The target is the head-tail adaptor protein from Chryseobacterium.

Target sequence: MAVQYPYKLEVFVKTDAVMDENGNWIPGTSEWQDFGMCRDEDSLSSTKTISNDQIKYEYTWLIQCPKKLKPIDVGSGIRVIGSKGETRLEGEVLRVKYDQFHSRIWV

Starting binder sequence: SELEEMIEILDSIKDFLERIMESIEEAAPNMDEEVIESMFNRVISIRFFFEFMLEEVEAELEEEEAQ

A model of the two together, with the target as the first chain:
């Protein structure tokens, strides 16, 4: 079977500073984390419209991921790293859908 | 133009493949999971192929319009 997901997905994850049981602050972190493999596609000619209240949702990229993708918050910074380490895309998550055999991210 | 028509056709094929993927997911409870997951993975790979073709045609159209 050919390689379906040749690229790396990274999500910018921020954690807040918290106080431990002894009253010590544990500092927050901000870093790009590896969220597994993916394949991006450009949706230049595709506009997906959800018309619940006549609201149109547009996105620039669709990222296809294998099943069991770790949870990603809407609004998170996200990027796709190519096989040679180049950044293929970077943006903010608009929507995530976790399905039985794959997951999708709209950016 | 001819390129714009090709784009519409390729988009339609991607949409059909996505409908097939949805049908495969709906059938999953009634079939051997290994078999149905293999079918899903094959269909999504075909969809990736048509996405690649669409990108090539769009690039050709951009070149035509720049001239």

All structures and binding changes described here are computed predictions, not laboratory measurements.

The first step puts aspartate in place of Glu55, on the binder's second helix, and the design ranks about the same. The glutamate only grazes the target's Glu41 and Asp42, and the shorter aspartate makes no lasting contact, so there seems little to lose. The starting design remains the current lead.

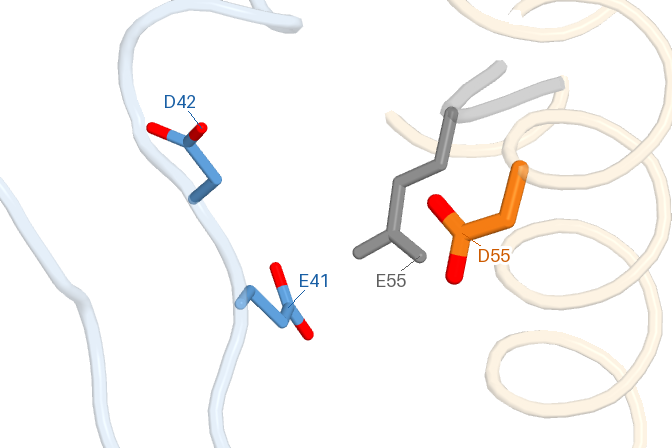
Aspartate in place of binder Glu55, near target Glu41 and Asp42, with the old side chain gray, the new one orange and target residues blue. In every panel, a dashed line is a polar contact in that particular model; the text counts only contacts that most of the models share.

Alanine in place of Ile44, also on the second helix, leaves predicted binding essentially unchanged. The isoleucine rests against target His102, whereas alanine has no stable partner. The binder shifts, losing its hydrogen bonds to target Gln4, while its Glu22 gains a salt bridge to target Arg104 and its Glu25 a hydrogen bond to the backbone of target Phe101. These changes may cancel out, and the substitution is not kept.

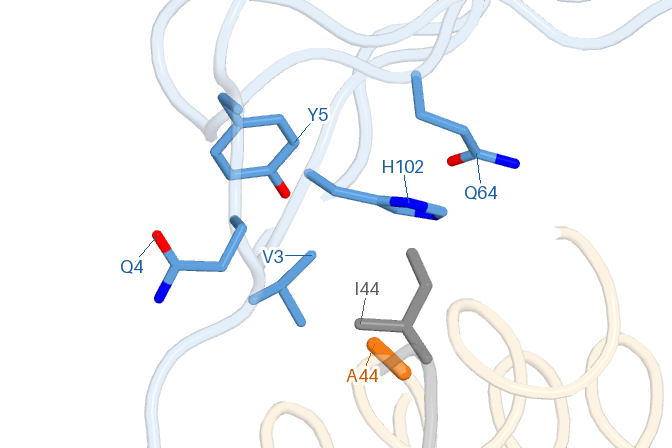
Alanine in place of binder Ile44, with target Val3, Gln4, Tyr5, Gln64 and His102.

With aspartate in place of Glu37 on the second helix, the design is predicted to bind more weakly. The glutamate forms a salt bridge with target Lys67 and lies against target Phe101. Aspartate keeps the charge but may be too short to do both jobs, a tentative explanation because the variant cannot be placed reliably on the target. Glu37 stays.

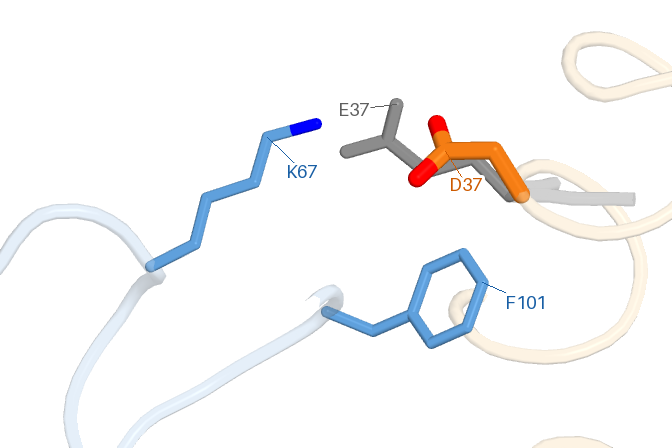
Aspartate in place of binder Glu37, with target Lys67 and Phe101.

On the first helix, glutamine in place of Glu18 is expected to help. A salt bridge to target Arg104 gives way to a hydrogen bond with target Gln64, a suitable partner for a neutral amide. Elsewhere, hydrogen bonds to target Gln4 disappear, while binder Ile36, Asn41 and Arg42 settle against target Phe101, Val3 and Met1, respectively. The benefit may come partly from this wider packing. This variant becomes the current lead.

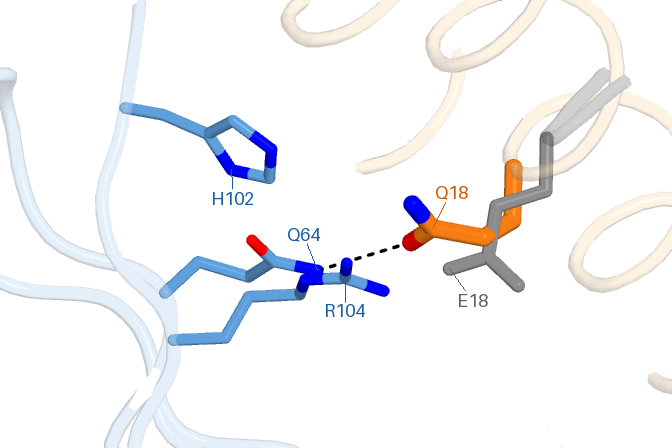
Glutamine in place of binder Glu18, with target Gln64, His102 and Arg104.

One turn along that helix, aspartate in place of Glu22 makes no appreciable difference to the ranking. In the current lead the glutamate forms a salt bridge with target Arg104, which aspartate hardly reaches. A new hydrogen bond from binder Glu25 to the backbone of target Gln100 may compensate. The current lead is unchanged.

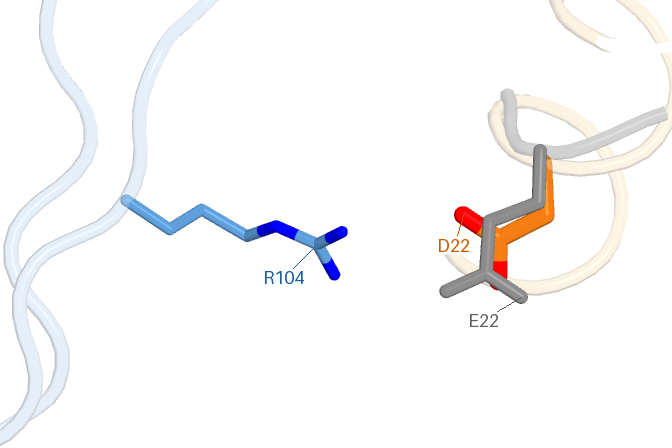
Aspartate in place of binder Glu22, with target Arg104.

The next step sets leucine in place of Glu51 on the second helix, and the design ranks better. Both side chains lie against target Arg39 and Glu41, but the glutamate brings its negative charge close to that of Glu41. Leucine probably relieves this repulsion while preserving the packing, since even charged residues have hydrocarbon stretches that a nonpolar neighbour can cover. The substitution is carried forward.

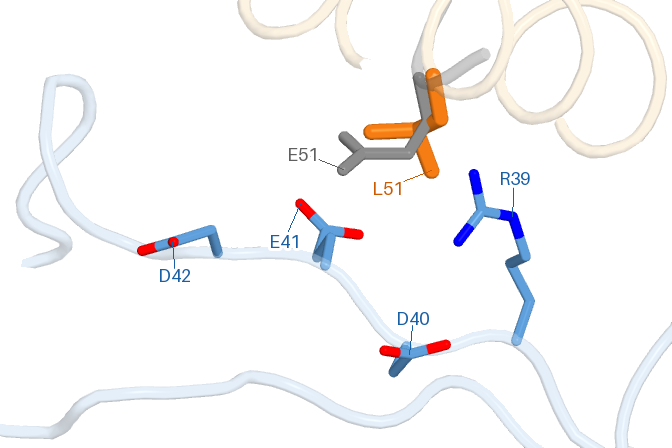
Leucine in place of binder Glu51, with target Arg39, Asp40, Glu41 and Asp42.

Aspartate in place of Glu22 is now tried in the binder carrying Leu51, and the result is predicted to bind more tightly. Here the glutamate only brushes target Arg104, and it is aspartate that forms the salt bridge. Binder Gln18 also regains its hydrogen bond to target Gln64 and leans on Arg104, while binder Met21 meets target His102. The side-chain length that suits a salt bridge apparently depends on the rest of the design. Asp22 joins the current lead.

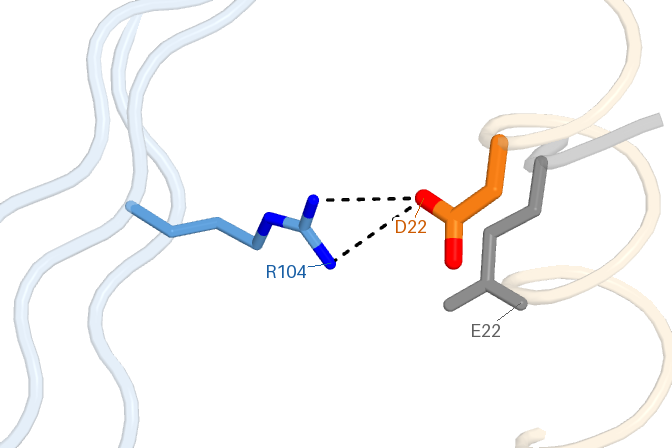
Aspartate in place of binder Glu22, shown beside target Arg104.

Tryptophan in place of Phe40, on the second helix, is expected to hurt badly. Either ring sits against target Phe101 and His102, but with tryptophan the salt bridges from binder Lys14 to target Glu41 and from binder Glu37 to target Lys67 are lost. So is the hydrogen bond from binder Asn41 to the backbone of target Met1. The larger ring may fit only by disturbing the surrounding interface, and Phe40 is retained.

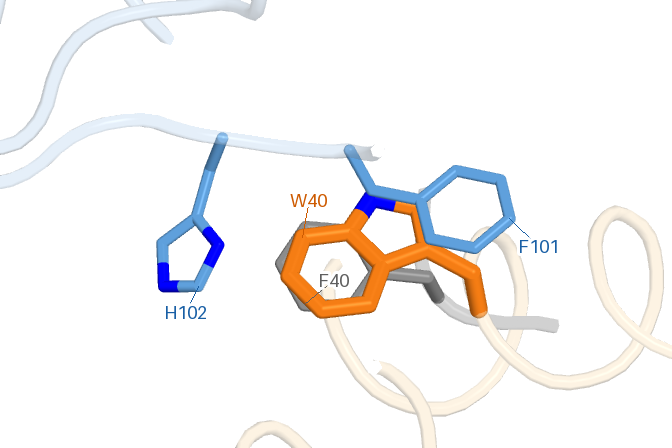
Tryptophan in place of binder Phe40, with target Phe101 and His102.

With isoleucine in place of Glu33, near the start of the second helix, the design ranks far worse. The glutamate makes only glancing contact with target Gln100, and the variant has no dependable modelled position on the target, so the contacts do not explain the drop. The substitution is set aside.

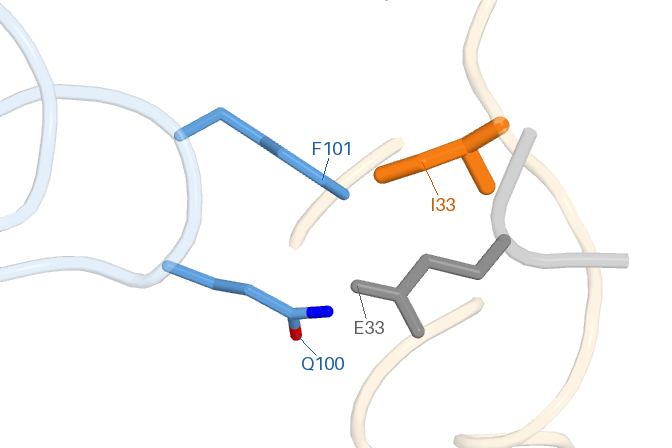
Isoleucine in place of binder Glu33, with the variant laid onto the earlier design's pose, near target Gln100 and Phe101.

Arginine in place of Asp11, on the first helix, gives a design predicted to bind more tightly. The aspartate lies against target Leu44, and the arginine against neighbouring target Ser45. A longer, positive side chain may suit a region that includes the target's acidic Glu41 and Asp42, although no new salt bridge appears. This variant becomes the current lead.

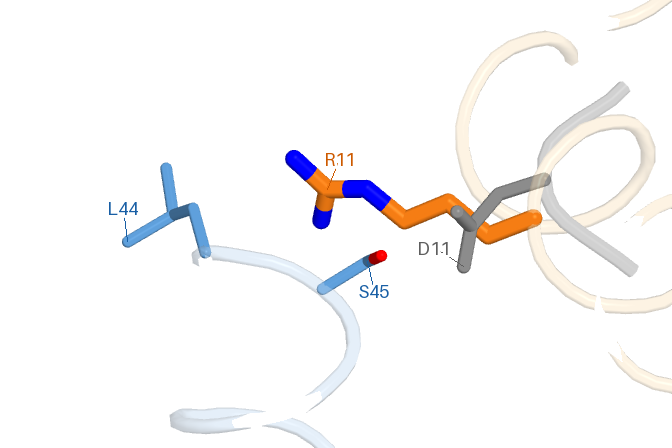
Arginine in place of binder Asp11, with target Leu44 and Ser45.

Leucine in place of the binder's own Ser45, on the second helix, ranks far worse. The serine just skims target Val3, and leucine does no more at target Gln4. Binder Ile24 meanwhile loses its packing with target Phe101, binder Asn41 parts from target Met1 and Val3, and binder Asp22 approaches the like-charged target Asp99. The added bulk seems to unsettle the fit without supplying useful contact, so serine stays.

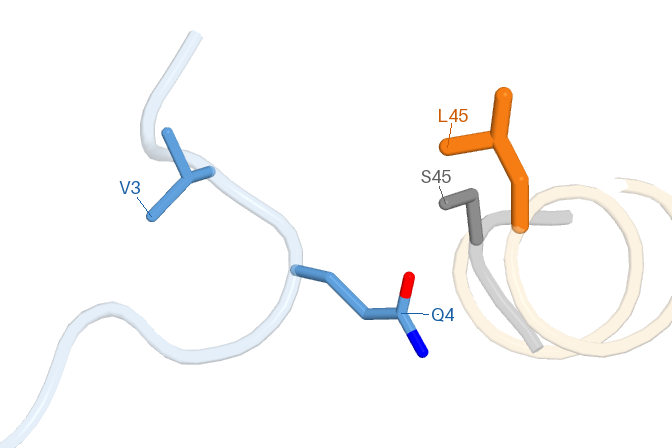
Leucine in place of binder Ser45, with target Val3 and Gln4.

A turn further on, tryptophan in place of Phe48 is predicted to make binding much weaker. The phenylalanine nestles among target Val3, Tyr5, Arg39 and Gln64, whereas tryptophan keeps only Tyr5 and Arg39. Binder Ile24 and Asn41 lose contacts too. This site appears to need a ring of a particular shape, and Phe48 is kept.

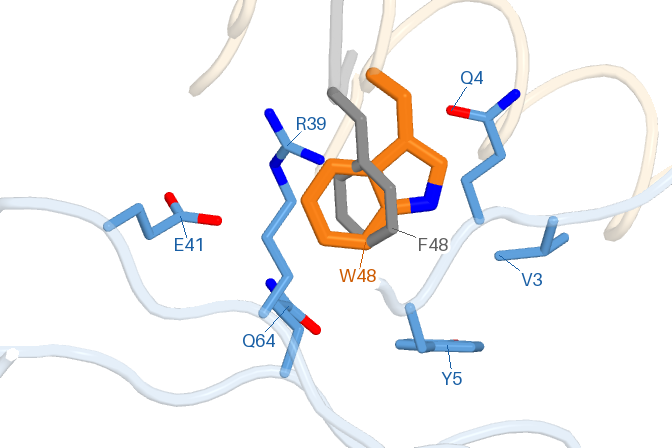
Tryptophan in place of binder Phe48, with target residues including Val3, Tyr5, Arg39 and Gln64.

Histidine in place of Arg47, on the second helix, ranks about level with the current lead. The arginine's salt bridge to target Glu41 becomes a hydrogen bond to the same residue. Binder Met21, Ile24 and Asn41 lose contacts, while binder Gln18 gains a hydrogen bond to target His102. A polar link to Glu41 may be enough here, but with no clear gain, arginine stays.

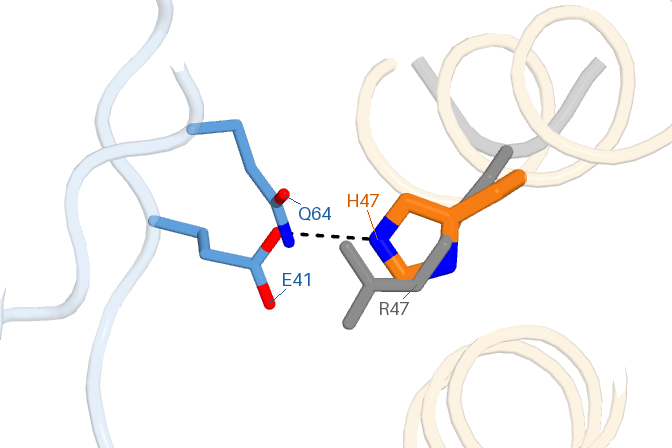
Histidine in place of binder Arg47, with target Glu41 and Gln64.

Alanine in place of Arg47 is expected to hurt greatly. Its methyl group cannot replace the salt bridge to target Glu41 and finds no consistent contact. Binder Met21 and Ile24 lose their packing, and binder Glu25 its hydrogen bond to the backbone of target His102. Since histidine loses the same packing without penalty, the missing partner for Glu41 is a likelier cause. The substitution is dropped.

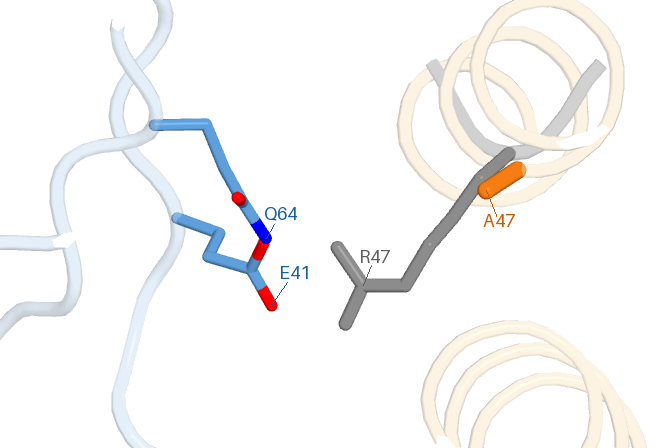
Alanine in place of binder Arg47, with target Glu41 and Gln64.

With serine in place of Phe48, the design ranks worse. The ring's packing with target Val3, Tyr5, Arg39 and Gln64 dwindles to faint contact with target Ala2 and Gln4. Binder Arg11 and Lys14 gain polar links to target Asp42, but these apparently cannot make up for the missing ring and for contacts lost by binder Ile24 and Asn41. The current lead stands.

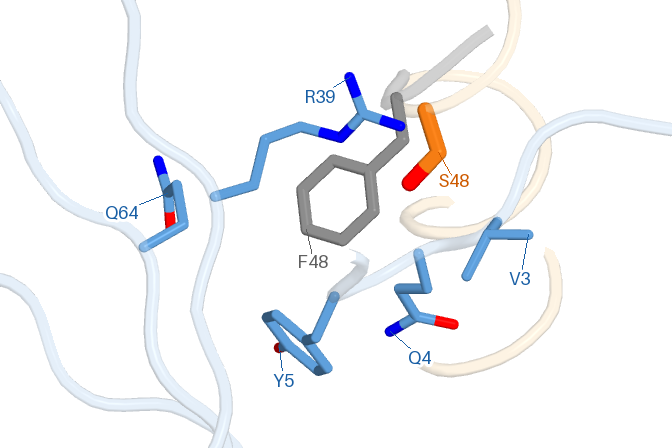
Serine in place of binder Phe48, with target Val3, Gln4, Tyr5, Arg39 and Gln64.

Tryptophan in place of Ile44 yields a design predicted to bind far more weakly. In the current lead the isoleucine rests on target Val3; tryptophan instead lies against target Gln4 and Tyr5 and hydrogen bonds to the latter. Binder Ile24 and Asn41 lose contacts, however, and binder Asp22 nears the negative target Asp99. The large ring seems to gain local contact at the expense of the overall fit, and it is not kept.

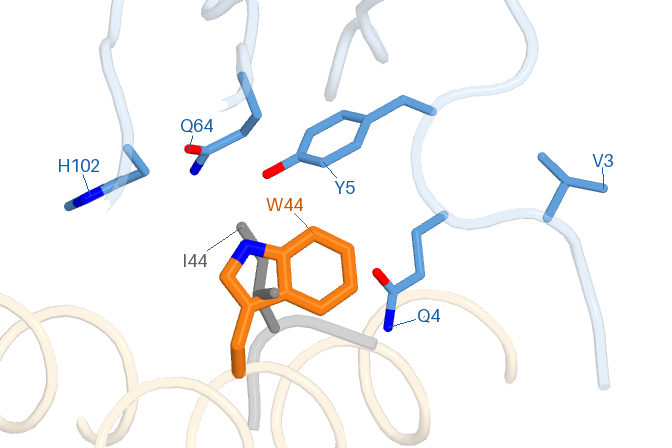
Tryptophan in place of binder Ile44, with target Val3, Gln4, Tyr5, Gln64 and His102.

The best design of the series carries Arg11, Gln18, Asp22 and Leu51, and it ranks far better than the start, with a confidently predicted interface.

Its sequence: SELEEMIEILRSIKDFLQRIMDSIEEAAPNMDEEVIESMFNRVISIRFFFLFMLEEVEAELEEEEAQ

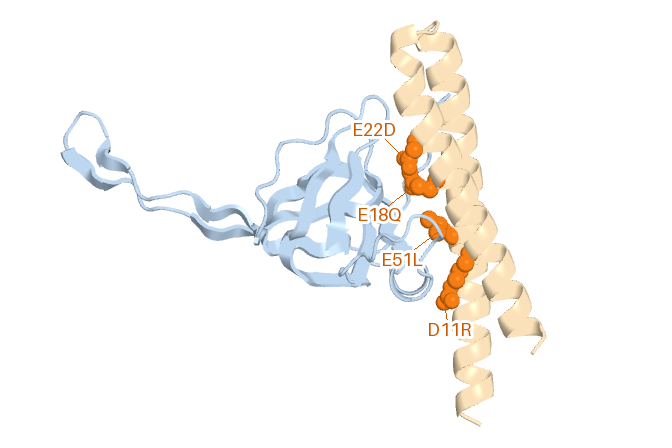
The whole final complex, with the target pale blue, the binder pale orange and the side chains that differ from the start as orange spheres.

Against this target, the predictions favor closely fitted nonpolar packing in two regions. Around target Phe101 and His102, the binder supplies Phe40, supported by Met21, Ile24, Ala28 and Ile36, while its Glu25 hydrogen bonds to the backbone of that target loop. Around target Val3, Tyr5 and Arg39, it supplies Phe48, flanked by Ile44 and Leu51. At binder position 51, an uncharged, nonpolar side chain is preferred to an acid facing target Glu41.

The predictions also favor matched polar partners. Target Glu41 takes binder Lys14 and a positive or hydrogen-bonding side chain at position 47. Binder Gln18 suits target Gln64, binder Arg11 lies against target Ser45, and binder Glu37 pairs with target Lys67. Aspartate at binder position 22 suits target Arg104, though its advantage appears only with Leu51 present.

The binder changes to avoid, according to the predictions, are tryptophan at 40, 44 or 48, leucine at 45, isoleucine at 33, and shortening to aspartate at 37, alanine at 47 or serine at 48. This surface appears to reward side chains of matching size and charge that leave the neighbouring contacts intact.